Designing a minibinder against a DUF6894 family protein

The target is a DUF6894 family protein from Microvirga pudoricolor.

Target sequence: MTWFYFDVRNGIWFAPDTEGSELASLGEAEREAARCAADFEQDLLPEGSTRGVTVEVKNEHYQRMLTVTVTLTVHQVALEPVTLPTSIYRDRARSTRLVADWTSNQIDRAQLLRRAEHCDALAQTEEHERQDQGVSHAPEVRP

Starting binder sequence: NKYRELADYYRREAAENERLVAALKRRIFVEGEDTPANRERLARLMLRQMDLILKEFNSLRKAR

The two are predicted to dock like this:
Amino acid sequence: MTWFYFDVRNGIWFAPDTEGSELASLGEAEREAARCAADFEQDLLPEGSTRGVTVEVKNEHYQRMLTVTVTLTVHQVALEPVTLPTSIYRDRARSTRLVADWTSNQIDRAQLLRRAEHCDALAQTEEHERQDQGVSHAPEVRP
Amino acid sequence: NKYRELADYYRREAAENERLVAALKRRIFVEGEDTPANRERLARLMLRQMDLILKEFNSLRKAR
Repeated sequence: MTWFYFDVRNGIWFAPDTEGSELASLGEAEREAARCAADFEQDLLPEGSTRGVTVEVKNEHYQRMLTVTVTLTVHQVALEPVTLPTSIYRDRARSTRLVADWTSNQIDRAQLLRRAEHCDALAQTEEHERQDQGVSHAPEVRP
Repeated sequence: NKYRELADYYRREAAENERLVAALKRRIFVEGEDTPANRERLARLMLRQMDLILKEFNSLRKAR
């Protein structure tokens, strides 16, 4: 039996596991994380966007052993391209930092700042995806 | 299963709480109702959201 921690990331939210669980193996932890993540995501996926849940399985030394990510992508057959600007996650990060700035409780403030960092990470991921899809130098003349 | 019912409860509570967060953010940042009371309430709602997410997940784990 070994101790594992199941941290949950859902959209812009991060919920660290403060209790932990004793399981027989990492394989059991993986199966449990996958089962629960799949059940969790299907019940909460918002319409018209890609959302995901990631479960980070960590040992008692807080070393990340594995991650399980479940996503569902809904593509509207849109006549206009929906470019989801990174500003949504950047705006959420900014507002979260403003709330942290107002918060005098140091523990609460630290949790809010970690959430803001998660939002920035999501924004960076979207920026890289947008750059990968949208970075098209006009056909470079090779001949 | 009792733990499945708890997970469903926490899921519903998380959905409602997220709606309250969005509405309060709109009141503070768009409608100009930026008061110390509203600021503190927003911080509490955001922390509650993280707690509800974890409780739902832990309930699902126990529902196996």

All structures and binding changes described here are computational predictions, not experimental observations.

The first mutant of the binder, R4Y, is predicted to weaken binding greatly. R4, on the first helix, forms a salt bridge with target D39. Tyrosine cannot supply that positive charge, which may contribute to the loss, although the mutant cannot be placed reliably on the target. The starting design remains the current lead.

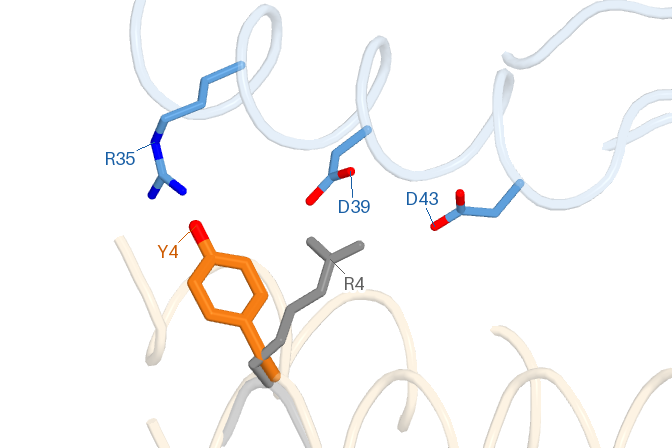
R4Y overlaid on the earlier pose near target R35, D39 and D43, with the old side chain gray, the new one orange and target residues blue. In every panel, a dashed line is a polar contact in that particular model; a bond that most other predictions lack is treated as absent in the text.

E18Q, also on the first helix, is expected to give a weaker binder. E18 hydrogen-bonds to target W13, and a neutral amide may be a poorer partner for the indole NH than a carboxylate. The mutant's position is too uncertain to confirm this.

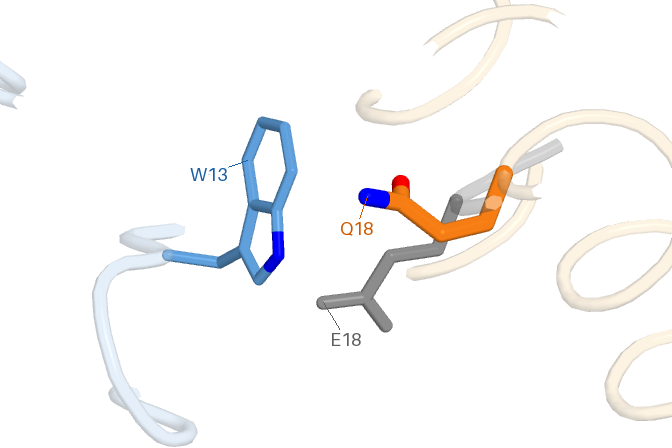
E18Q overlaid on the earlier pose beside target W13.

L54M, on the second helix, is predicted to strengthen binding. Leucine rests against target P16 and D17, while methionine keeps those contacts and also reaches V8 and A15. Its longer, flexible side chain probably covers these nonpolar strand residues better. This mutant becomes the current lead.

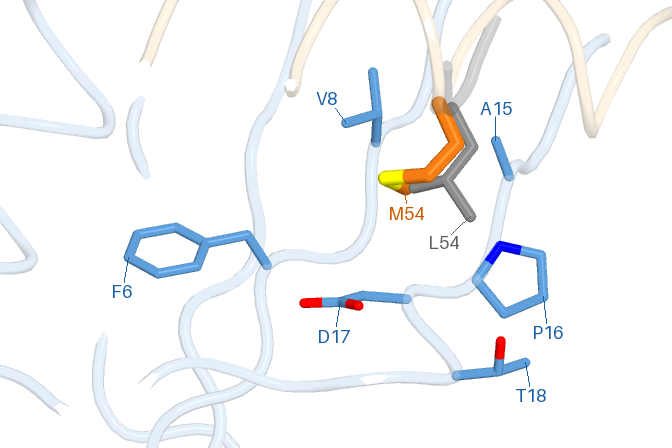
L54M with target V8, A15, P16 and D17.

The substitution R61V is predicted to impair binding severely. Near the end of the second helix, R61 lies against target F6 and C36, hydrogen-bonds to S21 and makes a backbone hydrogen bond with R35. No dependable complex emerges with valine, which is presumably too short for this site and has no polar tip.

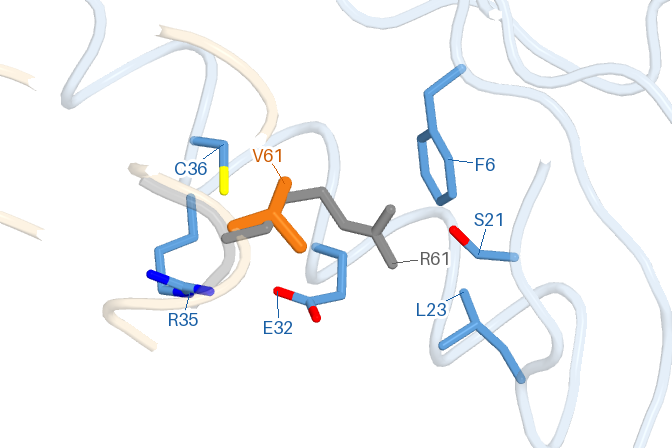
R61V overlaid on the earlier pose near target F6, S21, R35 and C36.

Next door, L60Q is expected to make a much weaker binder. L60 covers C36, D39 and F40 on the target helix. The mutant's binding mode is unresolved, but a polar amide is probably a poor replacement for leucine against the cysteine and the aromatic ring.

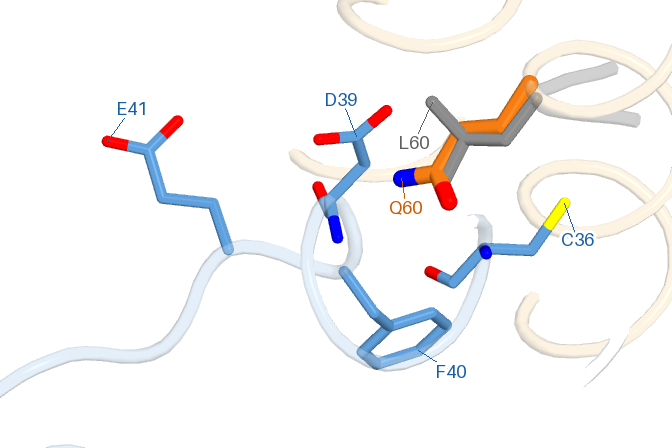
L60Q overlaid on the earlier pose near target C36, D39 and F40.

With E56W, on the second helix, predicted binding weakens sharply. E56 leans on target F40, so an aromatic replacement might seem suitable. Yet the mutant has no well-defined position on the target, perhaps because the rigid indole is too bulky for a space that accepts a flexible chain.

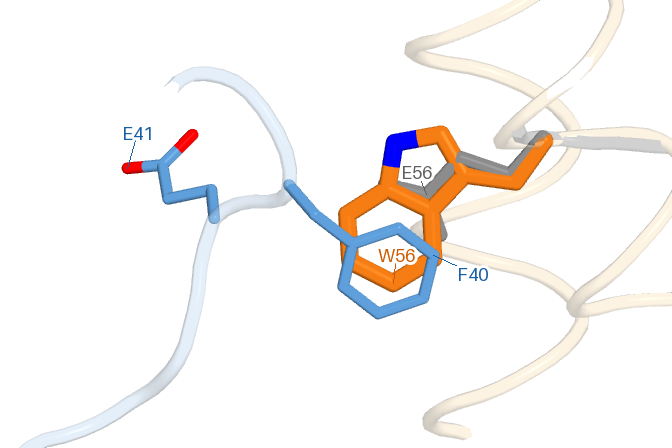
E56W overlaid on the earlier pose near target F40 and E41.

N58Q, on the same helix, is predicted to improve binding. N58 has no persistent contact with the target, whereas glutamine, longer by a methylene group, just grazes target D17. So light a contact does not fully explain the gain. The mutant becomes the current lead, carrying both M54 and Q58.

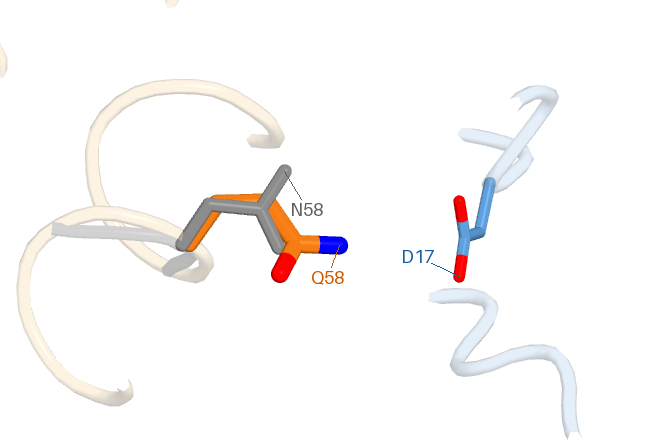
N58Q beside target D17.

The R61H mutant is expected to be a far weaker binder. In the current lead, R61 forms a salt bridge with target E32 alongside its packing and hydrogen bonds. Histidine is shorter and mostly uncharged at neutral pH, so it probably cannot serve the same partners, and the mutant yields no trustworthy complex.

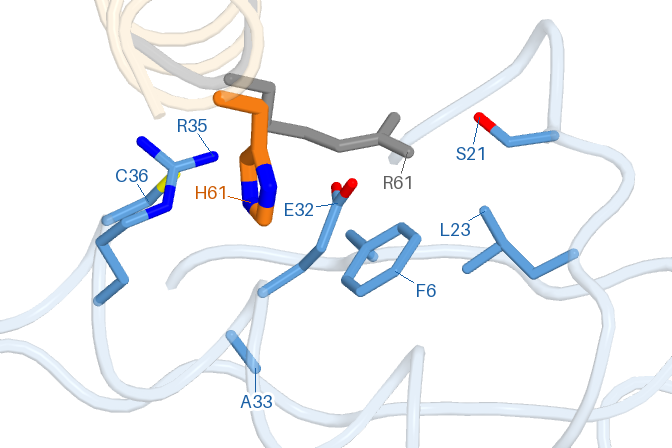
R61H overlaid on the earlier pose near target F6, S21, E32 and C36.

F57L is predicted to weaken binding greatly. From the second helix, F57 fills a hydrophobic pocket between the target's strands and helix, lined by F6, V8, C36 and V55. The mutant's placement is uncertain, but leucine is also nonpolar, which suggests that the size and flat shape of the ring matter.

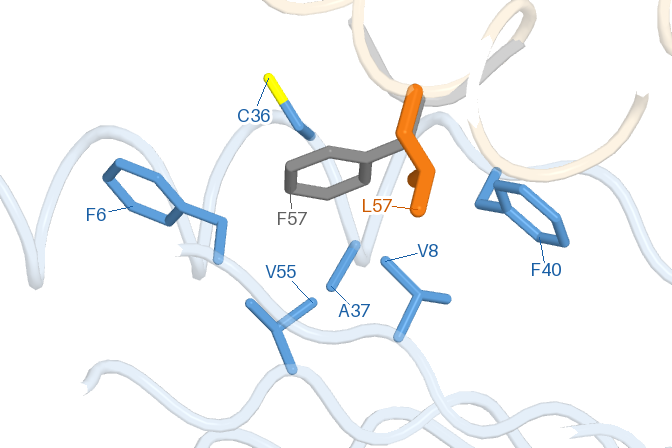
F57L overlaid on the earlier pose near target F6, V8, C36 and V55.

A mutant combining A22T, K25M, L47E and E56R is expected to be a stronger binder. R56 keeps the contact with target F40, adds a hydrogen bond to its backbone and forms a salt bridge with target D43. Binder positions 22 and 47 have no lasting contact before or after, and K25M removes a faint contact with target I12.

Elsewhere, binder R11 leaves target E41, and binder D8 comes near the like charge of target D43. Reversing the charge at position 56, beside an acidic target helix, is a plausible source of the gain, but no mutant isolates it. All four substitutions pass into the current lead.

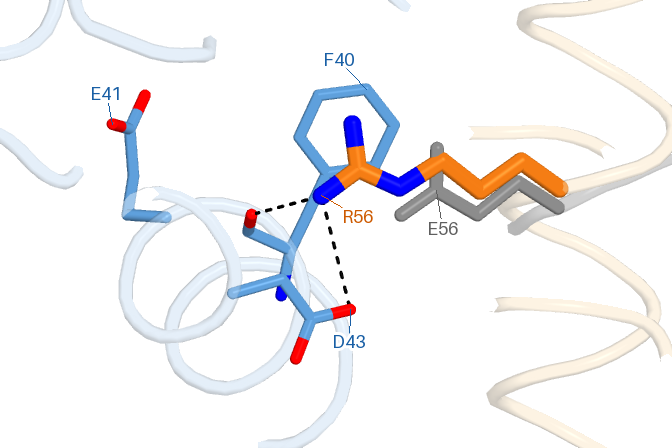
E56R with target F40, E41 and D43.

F57G is predicted to impair binding severely. Glycine loses the ring's contacts with target F6, V8 and V55 and only brushes C36 and F40, while binder E18 loses a salt bridge to target R51. New contacts, including a salt bridge from binder R56 to target D39, apparently cannot compensate for an empty pocket. Glycine may also destabilize the helix.

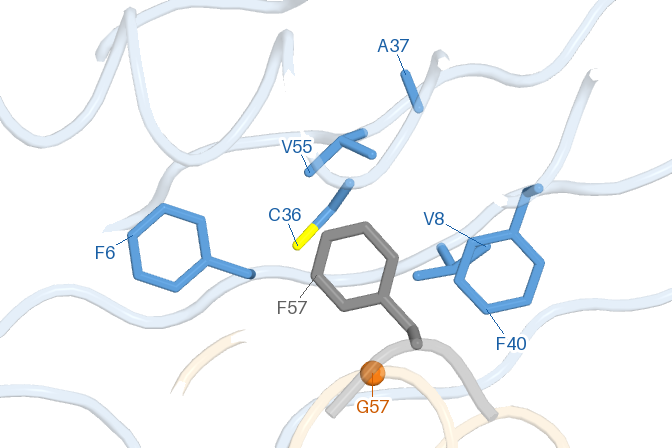
F57G with target F6, V8, C36, F40 and V55.

R4F leaves predicted binding essentially unchanged. In the current lead, R4 only skims target D39, and phenylalanine does the same. The contrast with R4Y may reflect the different background, since R4 now has no salt bridge to lose. The substitution is not kept.

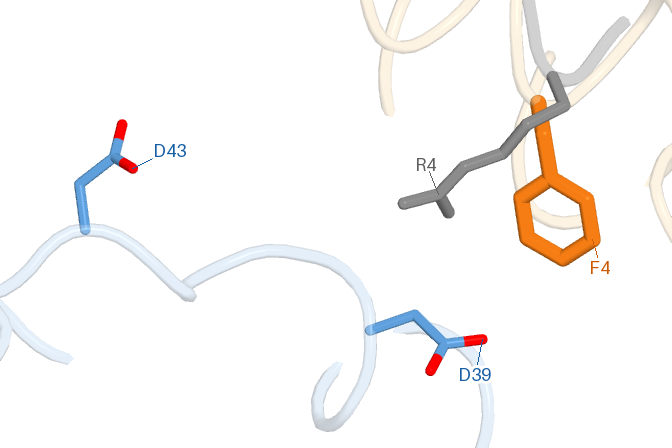
R4F near target D39 and D43.

L60K is expected to produce a much weaker binder. Lysine still lies against target D39 and F40 and even gains a salt bridge with D43, so the contacts alone do not explain the loss. Together with L60Q, the result suggests that a polar or charged group is costly where leucine covers target F40.

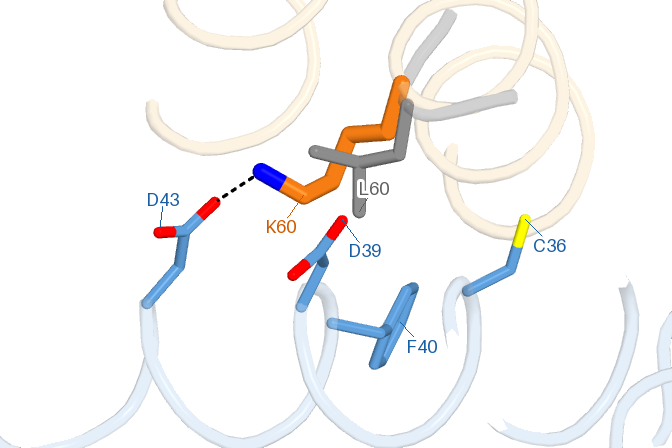
L60K with target D39, F40 and D43.

The substitution F57M is predicted to weaken binding. Methionine retains the contacts with target V8, C36 and V55 but loses the aromatic partners F6 and F40. The penalty is smaller than with leucine or glycine, possibly because a long, flexible chain can partly fill the space left by the ring.

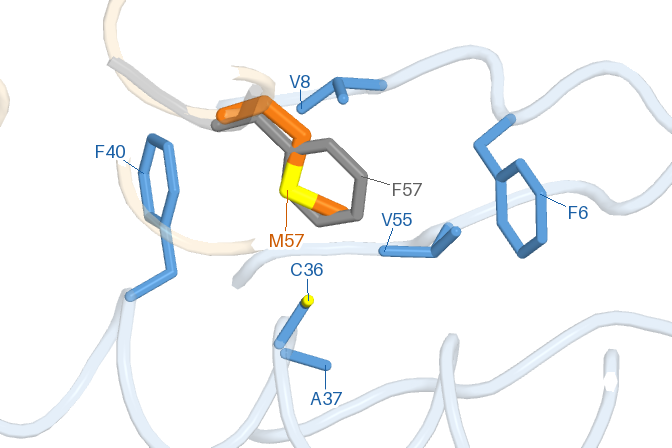
F57M with target F6, V8, C36, F40 and V55.

Together, A37E, M54L, R56K and Q58N are predicted to impair binding greatly. L54 no longer reaches target V8 and A15, and N58 loses the light touch on D17. K56 preserves the interactions with target F40 but not the salt bridge to D43, which binder R11 now makes. Binder position 37 has no steady contact in either form. Undoing two earlier gains probably contributes, though the individual effects cannot be separated.

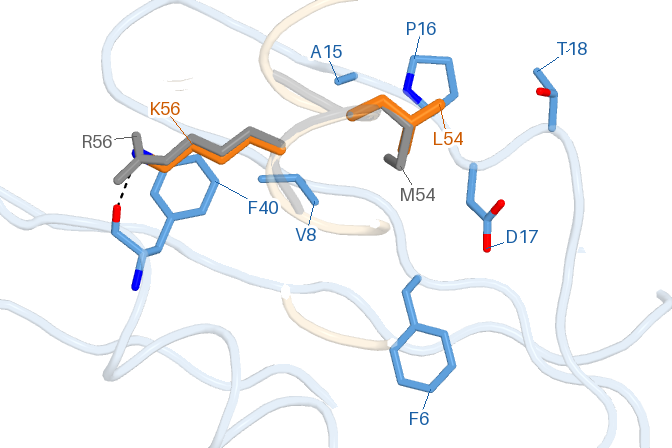
M54L and R56K with target V8, A15, P16, D17 and F40.

The mutant carrying R11K, M46S, I53A and L60N is expected to be a far weaker binder. In the current lead, R11 touches target D43, M46 meets W13, I53 nestles among V8, W13, A15 and F40, and L60 covers D39 and F40. The mutant has no reliable bound arrangement. Replacing several hydrophobic side chains with smaller or polar ones is a likely cause, but no single substitution can be blamed.

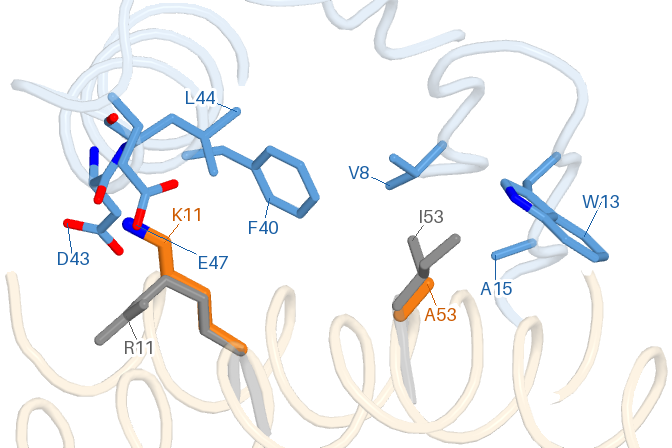
I53A and R11K overlaid on the earlier pose near target V8, W13, A15, F40 and D43.

Combining R4K, M50I, I53Y and R61Q sharply weakens predicted binding. K4 loses a marginal contact with target D39, and I50 keeps target A15 but gives up F14. Y53 hydrogen-bonds to target N10 and R51 while leaving V8 and A15, and binder M54 also loses V8. Q61 hydrogen-bonds to target S21 and E32 but lacks arginine's salt bridge and its contact with F6. For the group as a whole, new hydrogen bonds seem a poor trade for the lost packing and charge pairing.

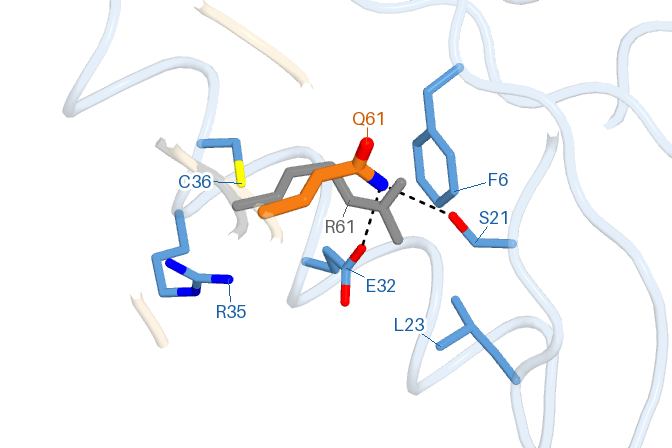
R61Q with target F6, S21, E32, R35 and C36.

R11Q, M46F, F57M and L60K together are predicted to impair binding severely. The original residues contact target D43, W13, the hydrophobic pocket and the surface around F40, respectively, and the new contacts cannot be assigned with confidence. F57M and L60K are each unfavorable alone, so this mutant says little about the other two substitutions.

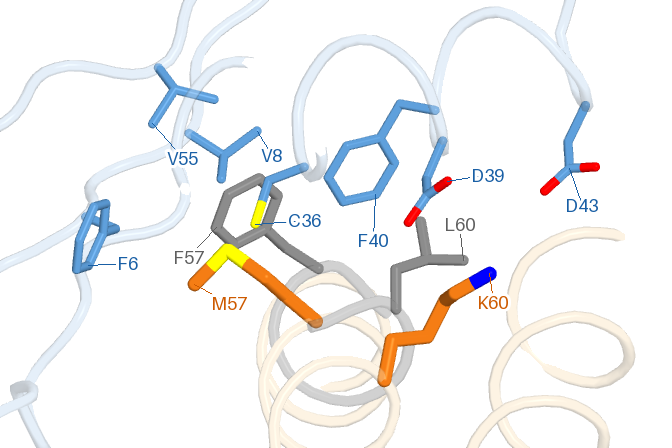
F57M and L60K overlaid on the earlier pose near target F6, V8, C36, D39 and F40.

R4K alone is expected to leave binding about the same. Lysine drops the faint contact with target D39, supporting the view that position 4 contributes little in this background. It also suggests that the earlier combination containing R4K suffers from its other substitutions. The current lead is retained.

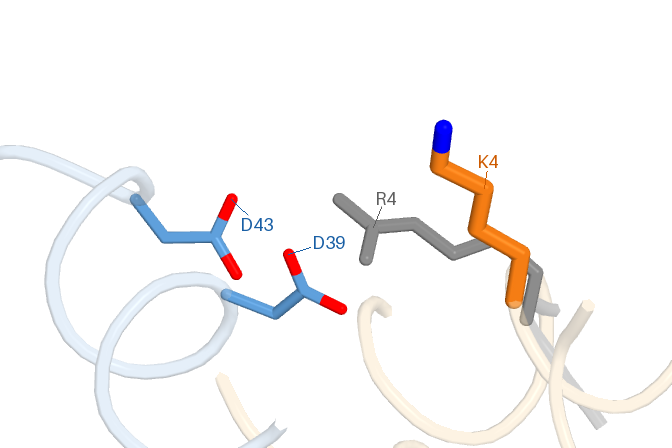
R4K near target D39 and D43.

The best design overall carries A22T, K25M, L47E, L54M, E56R and N58Q. Its interface is modelled with confidence, and it is expected to be a much stronger binder than the starting design.

Final binder sequence: NKYRELADYYRREAAENERLVTALMRRIFVEGEDTPANRERLARLMERQMDLIMKRFQSLRKAR

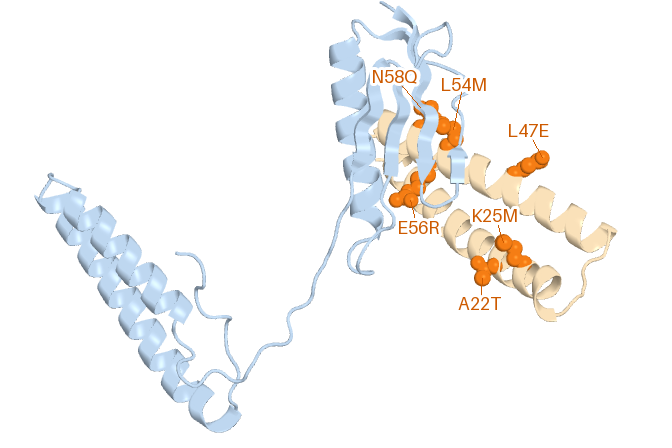
The final complex, with the target pale blue, the binder pale orange and side chains that differ from the start as orange spheres.

Against this target, the predictions favor a hydrophobic face on the binder's second helix. It has phenylalanine at 57 to fill the pocket around target F6, V8, C36, F40 and V55, leucine at 60 against target F40, and methionine at 54 to reach target V8 and A15. Binder M46, M50 and I53 extend this face over the target's strands, although they are tested only in combinations.

Around that face, the predictions favor arginine at 61 for target S21 and E32, glutamate at 18 for target W13 and R51, glutamine at 58 and, less certainly, arginine at 56 for target F40 and D43. Position 4 tolerates phenylalanine or lysine in the final design. They disfavor smaller or nonaromatic residues at 57, polar residues at 60, shorter uncharged residues at 61 and tryptophan at 56. An added salt bridge or hydrogen bond is unlikely to repay the loss of well-fitted nonpolar packing.